Engineer: The target is a ferrous iron transporter FeoA-like domain-containing protein from Bdellovibrionales, possibly just one domain of it: MESVENPDQTLADMPIGAVSQIQKLSGDMELNRRLREIGFYEGAIIKVQGRMPFHGPMVIELDSCSLALRLGEAQQLIVRRCP

The starting design is a 94-residue minibinder: SFEEVLKEIKELVNKAKNGEDYRDLYREIKEEVKKSKSPREMLLYASAASLIKTEYGGEEDLEEDFTFKSKADEKEVEEIAEEIAKILLKIKNQ

The two are predicted to dock like this:
Amino acid sequence: MESVENPDQTLADMPIGAVSQIQKLSGDMELNRRLREIGFYEGAIIKVQGRMPFHGPMVIELDSCSLALRLGEAQQLIVRRCP
Amino acid sequence: SFEEVLKEIKELVNKAKNGEDYRDLYREIKEEVKKSKSPREMLLYASAASLIKTEYGGEEDLEEDFTFKSKADEKEVEEIAEEIAKILLKIKNQ
Repeated sequence: MESVENPDQTLADMPIGAVSQIQKLSGDMELNRRLREIGFYEGAIIKVQGRMPFHGPMVIELDSCSLALRLGEAQQLIVRRCP
Repeated sequence: SFEEVLKEIKELVNKAKNGEDYRDLYREIKEEVKKSKSPREMLLYASAASLIKTEYGGEEDLEEDFTFKSKADEKEVEEIAEEIAKILLKIKNQ
């Protein structure tokens, strides 16, 4: 249930267990191309499975696979949390 | 094995903490983890690299290309993530 639209939230802002949908890739051209090759594209659904301390990677589910994604890369994925 | 990688990761972090050259050990662990393709080892390795960079100003030489992929059961992956997070906190506090 969406009650208030937040300013741009990134995947890096999502808590463990959150399910979200990619709205936009906000990195530079080279990084966005890399992320799309991995499978991050507008409309993709991502579930956060874990977060490592010390600015470590996030563990996420994308396309029925689990991925460890660096926090800096997660910061370039604009998302909307799914209810 | 995971226990062997864990021992090496503890040594790696200790070298970084003490300002010692850890590049050879870092490379050795990288190759071992890539060979095993173990989600536990891969996550431990990637997270330790971030710990070293964050806490001790070290360099991460694998960050661009190191993404583990696993078709392991969703619940199992979540348990691995919790386990590794606890291990990293213990390593930092030692």

How does it sit?

Analyst: Nothing here comes from an assay; the structures and all effects on binding are computed. The binder's third and fourth helices cover a nonpolar patch formed by target M52, P53, F54 and V59. The binder loop between those helices runs along the target strand from S66 to A68 and reaches target R34 and R70.

Engineer: In the first round, how would E63R change the interaction with the target?

Analyst: It would weaken it, the model predicts. Binder E63, in the loop, makes a backbone hydrogen bond to target R70. Arginine rests against R70 instead, bringing positive charges together, and binder E64 loses its own backbone bond to that residue. Repulsion is a likely cause. The starting design remains the baseline.

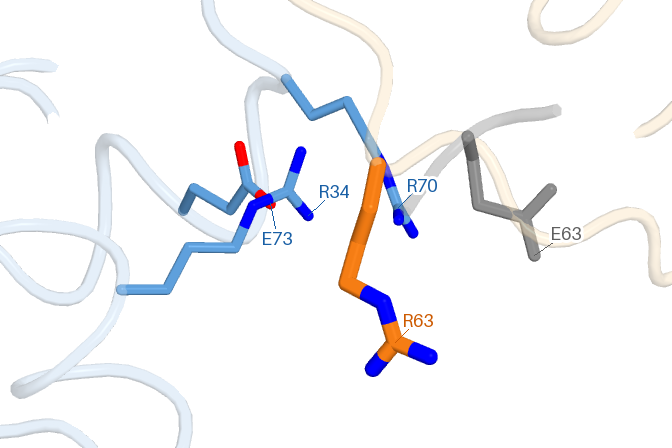
E63R near target R34, R70 and E73, with the old side chain gray, the new one orange and target residues blue. Here and below, any dashes link polar atoms that lie close in one sampled model; some don't hold up in repeat predictions, and the text doesn't count them.

Engineer: Classify the effect of A46M/K69N/E74K on affinity: enhancing, neutral or detrimental?

Analyst: Enhancing, by prediction. In the third helix, binder A46 only grazes target P57, whereas the longer methionine packs against P57 and A68. In the loop, K69 lies against target L67, while N69 makes a backbone-to-backbone hydrogen bond with target S66. In the fourth helix, E74K gives up a salt bridge to target K47 but escapes the like charge of target E61, leaving light contact with target I16 and Q49. Binder T67 also stops packing on target L67. No single mutation can take the credit, and all three enter the baseline.

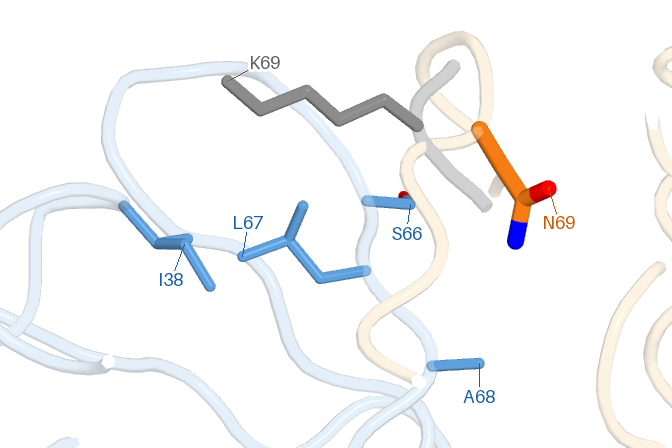
K69N beside target I38, S66, L67 and A68.

Engineer: Is F68I harmful or helpful?

Analyst: Harmful, going by the prediction. Binder F68 lays its ring against target I38 and L67. Isoleucine moves to target S66 and A68, bonding backbone to backbone with S66, while binder T67 and S70 pick up packing on target L67 and C65. Those gains apparently cannot replace the larger aromatic side chain, so F68 stays.

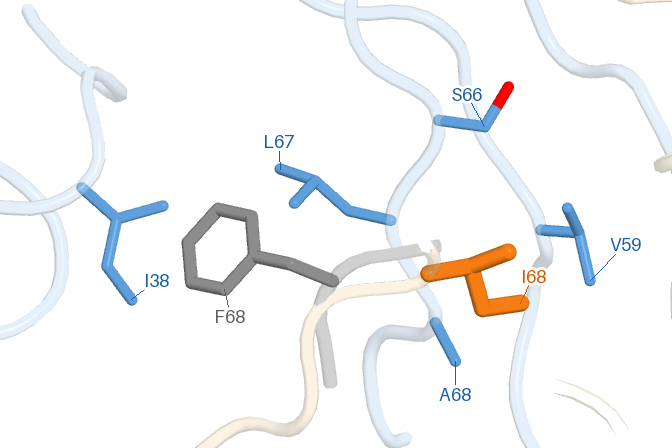
F68I among target I38, V59, S66, L67 and A68.

Engineer: Say whether L88K hurts or helps binding.

Analyst: It is predicted to hurt badly. Binder L88, in the fourth helix, packs on target F54. Lysine still reaches the ring, but binder L89 comes off it, even as V77, I80 and I84 gain contacts on the patch. A charged tip probably suits this greasy surface poorly. The baseline keeps leucine.

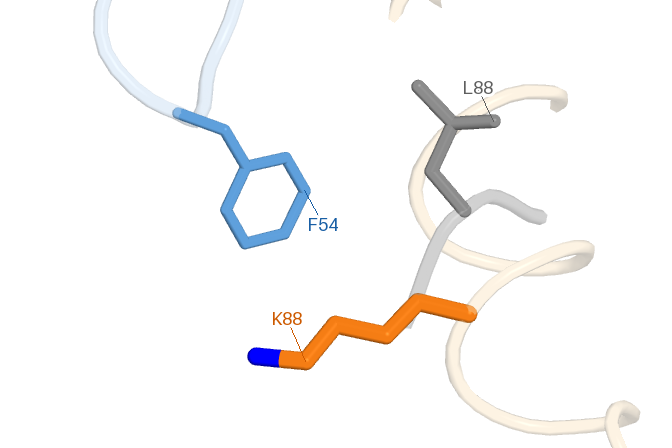
L88K against target F54.

Engineer: Does T54Y/A72N/K74S leave binding intact?

Analyst: Yes, essentially untouched in the model. Binder T54 only brushes target F54 and H55, and tyrosine packs on H55. Serine at 74 turns a glancing contact into a hydrogen bond with target Q49. In the loop, however, A72 has backbone hydrogen bonds to target Q49 and S66, and asparagine holds no lasting contact. Gains and losses may cancel, and none of these mutations is kept.

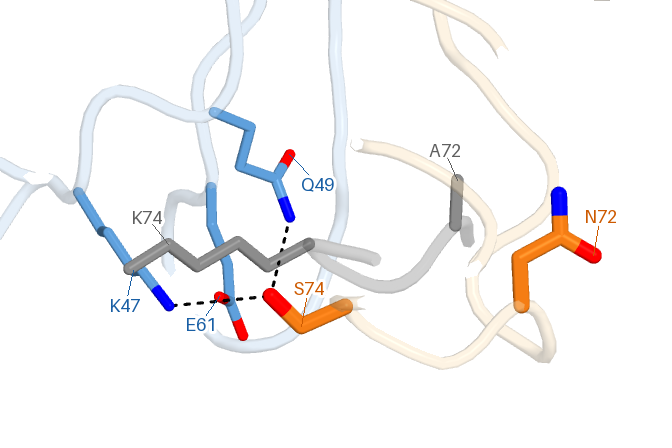
K74S and A72N near target K47, Q49 and E61, with the old binder overlaid on the new pose.

Engineer: What would N69A do to the interaction?

Analyst: It is expected to weaken it. The backbone bond between binder N69 and target S66 disappears, and alanine merely skims target I38 and L67. Alanine has the same backbone atoms, so the asparagine side chain may help by favoring a loop shape that presents them to the strand. N69 stays.

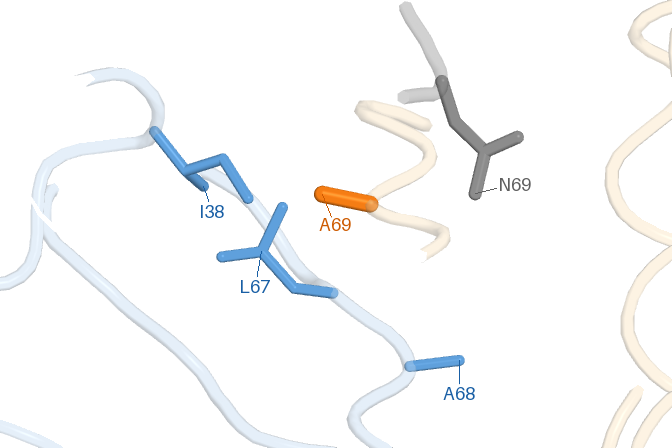
N69A near target I38, L67 and A68, with the old binder overlaid on the new pose.

Engineer: Is A49W/L51V/F66Y enhancing, neutral or detrimental?

Analyst: Strongly detrimental, as computed. In the third helix, neither alanine nor tryptophan at 49 holds a steady target contact, and valine at 51 still meets target F54 as leucine does. In the loop, binder F66 packs on target L35, I38 and E73; tyrosine shifts to L31 and R34, keeping only E73. Its hydroxyl may fit badly among the nonpolar residues, though the other mutations could share the blame. The baseline is unchanged.

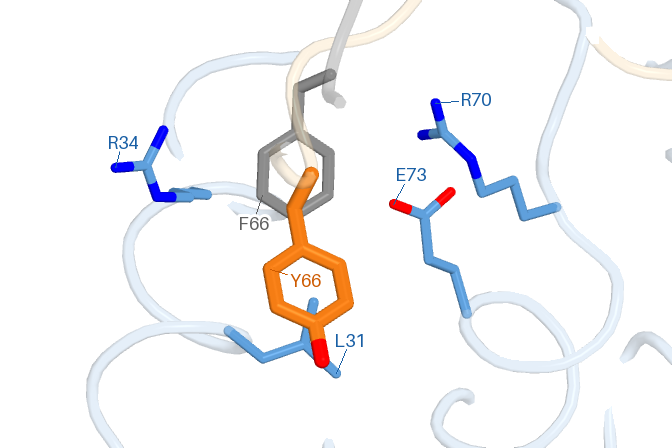
F66Y near target L31, R34, R70 and E73, with the old binder overlaid on the new pose.

Engineer: Is A72K helpful or harmful?

Analyst: Neither, the model suggests. Like asparagine earlier, lysine loses the backbone bonds from binder A72 to target Q49 and S66 and settles on nothing else. Those bonds seem to contribute little. The baseline retains alanine.

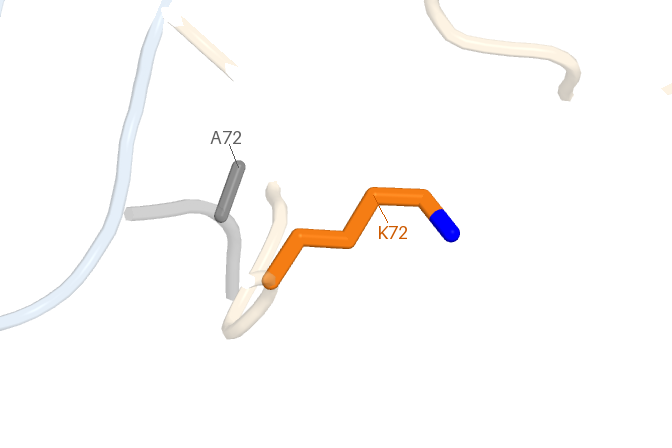
A72K, with the old binder overlaid on the new pose and no target residue close enough to draw.

Engineer: Does L88Q help or hurt?

Analyst: It hurts, with a large predicted loss. Glutamine still touches target F54, but binder L89 again leaves that ring, and binder F68 leaves target L67. New contacts with target M52 and P57 do not compensate. Glutamine is uncharged, so charge alone cannot explain both results at 88; the position seems to need a nonpolar side chain. L88 stays.

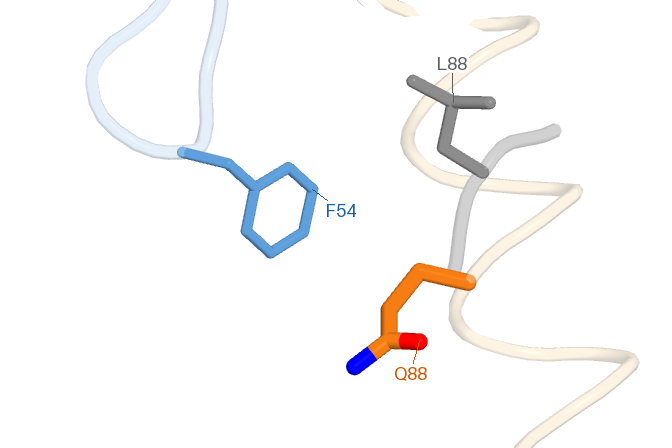
L88Q against target F54.

Engineer: Does binding survive D65Q?

Analyst: Yes, predicted binding is about the same. In this baseline, loop residue D65 forms a salt bridge with target R70. Glutamine packs against R70 and hydrogen-bonds to target E73, which may be an even trade. The mutation is not carried forward.

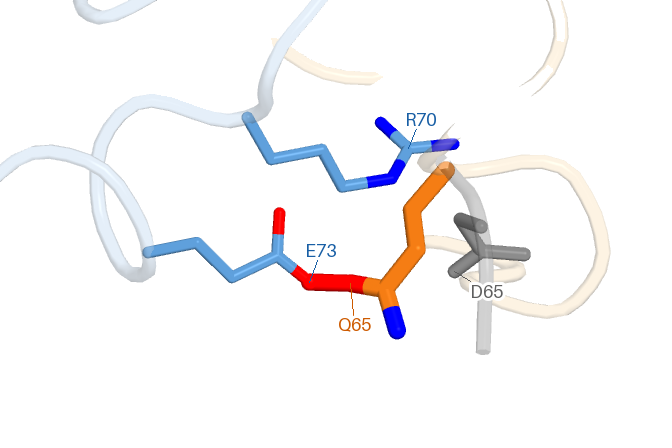
D65Q beside target R70 and E73.

Engineer: How would V77I change the interaction?

Analyst: It likely wouldn't, according to the model. Binder V77, in the fourth helix, packs on target G50 and V59. Isoleucine keeps V59, while binder T67 and F68 gain contacts with target L67 and V59 respectively. Either branched nonpolar side chain seems adequate, and valine remains.

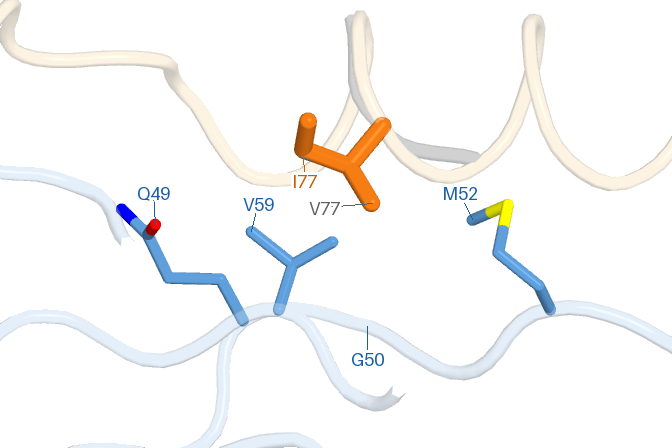
V77I near target Q49, G50, M52 and V59.

Engineer: How would you classify S47Y/E60I/F66Y?

Analyst: Severely detrimental in the prediction, which no longer places the binder reliably. In the baseline, binder S47 in the third helix lightly touches target M52, P53 and P57, loop residue E60 has no stable contact, and F66 sits on target L35, I38 and E73. Tyrosine may be too bulky at 47, but there are no trustworthy new contacts to check, and F66Y is present too. The baseline stands.

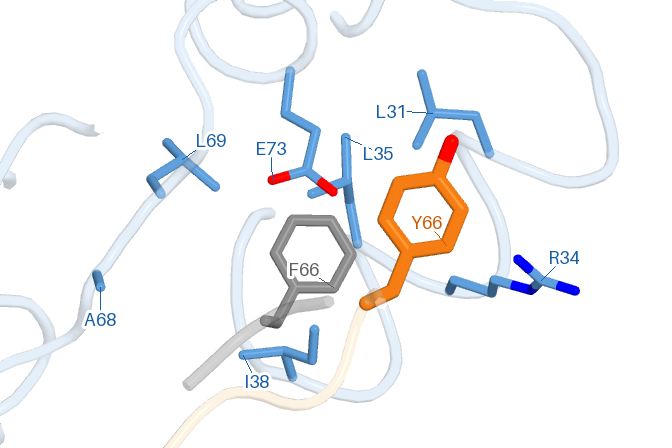
F66Y with target L31, R34, L35, I38, A68, L69 and E73.

Engineer: Is S47K/L51A/I80V harmful or helpful?

Analyst: Very harmful, by prediction, and again the pose is uncertain. Lysine would put a long, charged side chain where binder S47 faces the nonpolar patch. Alanine would remove most of the binder L51 side chain from target F54, and valine shortens I80, a fourth-helix residue that only grazes target M52. Their effects cannot be separated, and all are dropped.

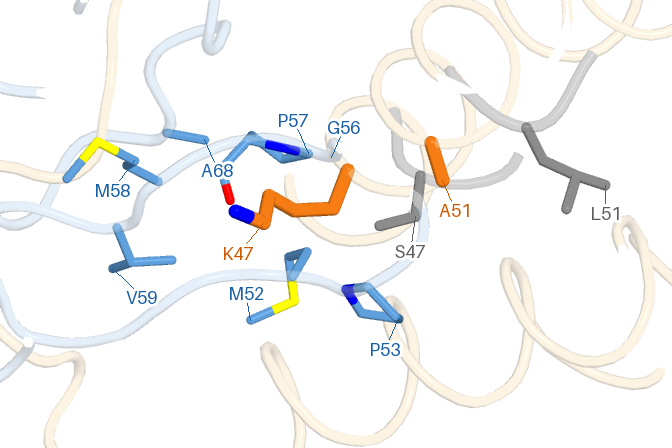
S47K and L51A overlaid on the earlier pose, near target M52, P53, G56, P57, M58, V59 and A68.

Engineer: Say whether F66Y/T67D/L88T hurts or helps.

Analyst: It hurts heavily in the model, and the pose shifts. Binder Y66 again leaves target L35 and I38 for L31 and R34. Aspartate at 67 swaps threonine's backbone bond with target A68 for a salt bridge to target R34. Threonine at 88 still touches target F54, but binder L89 lets go of it, and binder F68 loses target L67. That resembles L88Q, though this round cannot single out a cause. Nothing is kept.

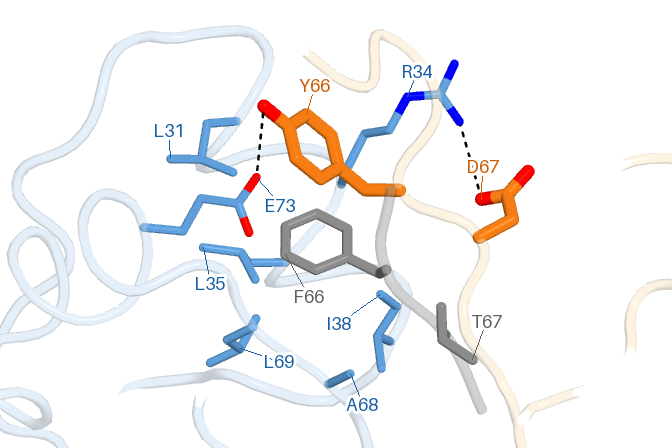
F66Y and T67D among target L31, R34, L35, I38, A68, L69 and E73.

Engineer: Does S47M/L51M/F68Y leave binding intact?

Analyst: No, predicted binding is badly impaired, and no dependable pose emerges. The mutations alter binder L51 on target F54, add a hydroxyl to binder F68 on target I38 and L67, and enlarge binder S47 beside target M52. Aromatic, charged and now flexible nonpolar replacements at 47 all accompany an uncertain pose. That hints at limited room, although none appears alone. The baseline holds.

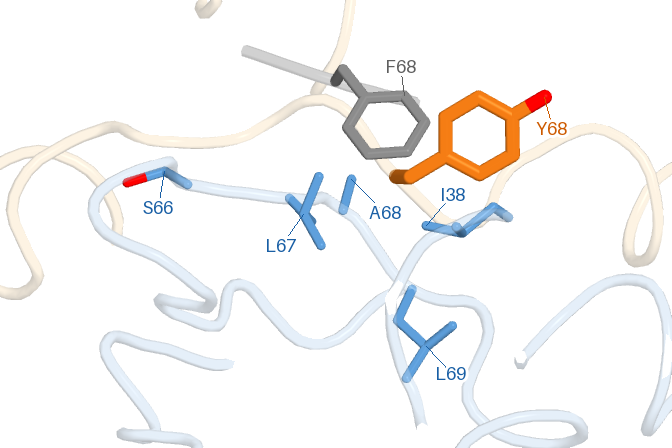
F68Y overlaid on the earlier pose, near target I38, S66, L67, A68 and L69.

Engineer: What would L51I do to the interaction?

Analyst: Little, the model predicts. Isoleucine packs on target F54 just as leucine does. Elsewhere, binder K74 gains a hydrogen bond to the backbone of target S64, and binder L88 reaches target M52, without a net benefit. A nonpolar side chain of equal size appears to serve equally well. Leucine stays.

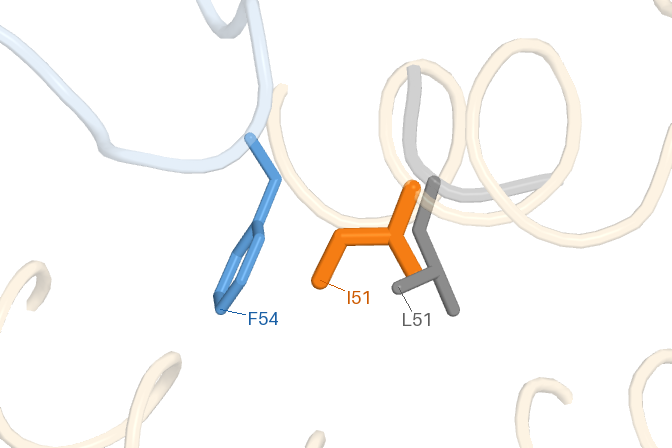
L51I against target F54.

Engineer: Is A49S enhancing, neutral or detrimental?

Analyst: Neutral, as computed. Binder A49 has no persistent target contact, and serine only brushes target R70. Binder M46, D65 and T67 add packing on target R70, I38 and L67 respectively, but a small change at the interface's edge seems to matter little. The baseline keeps A49.

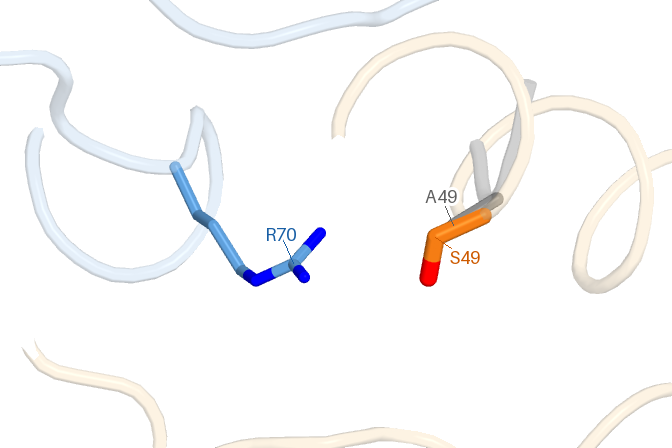
A49S near target R70.

Engineer: Is S70V harmful or helpful?

Analyst: Helpful, going by the prediction. In the baseline, loop residue S70 hardly meets target S66. Valine bonds to it backbone to backbone and packs on target S66 and A68. Valine favors an extended backbone, which may suit pairing with this strand. Farther away, binder Y26 hydrogen-bonds to target R70, and binder L62 packs on target L31 and makes a backbone bond to target R34, although binder F68 leaves target L67. S70V joins the baseline.

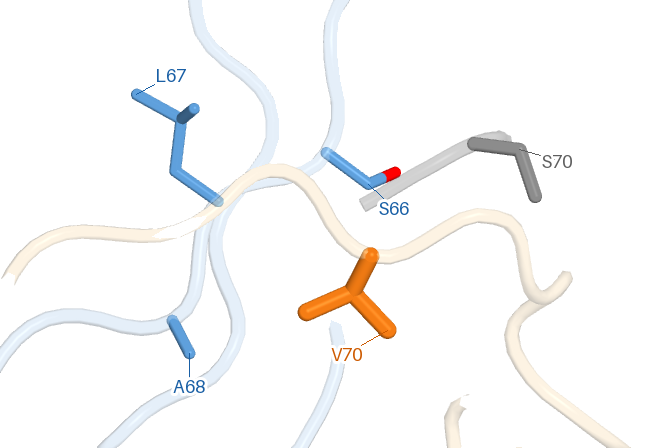
S70V beside target S66, L67 and A68, with the old binder overlaid on the new pose.

Engineer: Does D61W/E64Q/A72I help or hurt?

Analyst: It is predicted to hurt considerably. Binder D61 lightly touches target R70 and binder E64 makes a backbone bond to it; neither replacement holds a steady contact. Isoleucine at 72 only skims target Q49, V59 and S66, much as alanine skims Q49 and S66. The new contacts from binder Y26 and L62 vanish, despite added packing by binder T54 and V77. Removing negative charges near R70 may unsettle the loop, but no mutation is isolated. The baseline is unchanged.

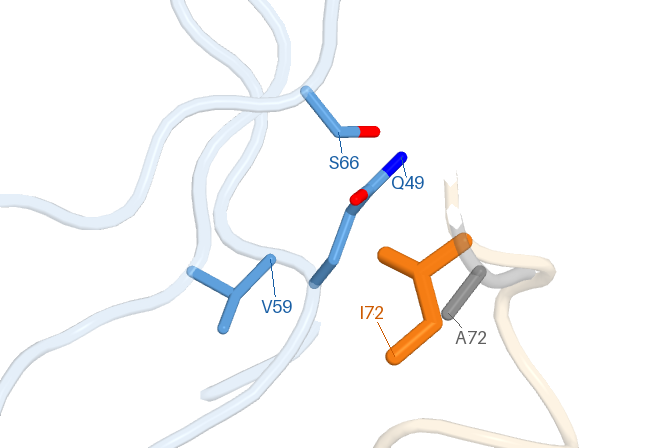
A72I near target Q49, V59 and S66.

Engineer: Which design comes out best overall?

Analyst: The one carrying A46M/K69N/S70V/E74K, with a confidently modelled interface and far better predicted binding than the start: SFEEVLKEIKELVNKAKNGEDYRDLYREIKEEVKKSKSPREMLLYMSAASLIKTEYGGEEDLEEDFTFNVKADKKEVEEIAEEIAKILLKIKNQ

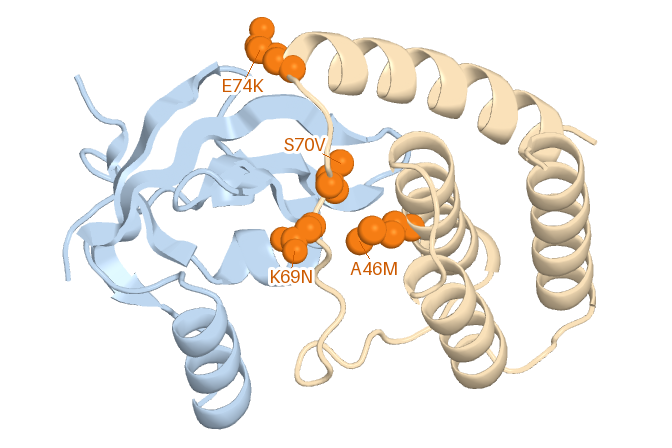
The final complex, with the target pale blue, the binder pale orange and side chains that differ from the start as orange spheres.

Engineer: So what does this target want from a binder?

Analyst: The predictions favor nonpolar cover over target M52, P53, F54 and V59. Binder 88 prefers leucine to polar or charged replacements, 51 takes leucine or isoleucine, and 77 takes valine or isoleucine. Binder L43, A81, I84 and A85 complete that surface. M46 adds packing on target P57 and A68, though its benefit is seen only alongside other mutations.

They also favor a loop that pairs with the target strand from S66 to A68, with valine over serine at binder 70, asparagine over alanine at 69, and phenylalanine over isoleucine at 68. Near target R34 and R70, they favor a largely acidic loop, although binder 65 tolerates glutamine.

Avoid arginine at binder 63 and polar side chains at 88. Larger residues at 47 and tyrosine at 66 are also suspect, since every combination containing them is predicted to bind far worse, though neither change appears alone.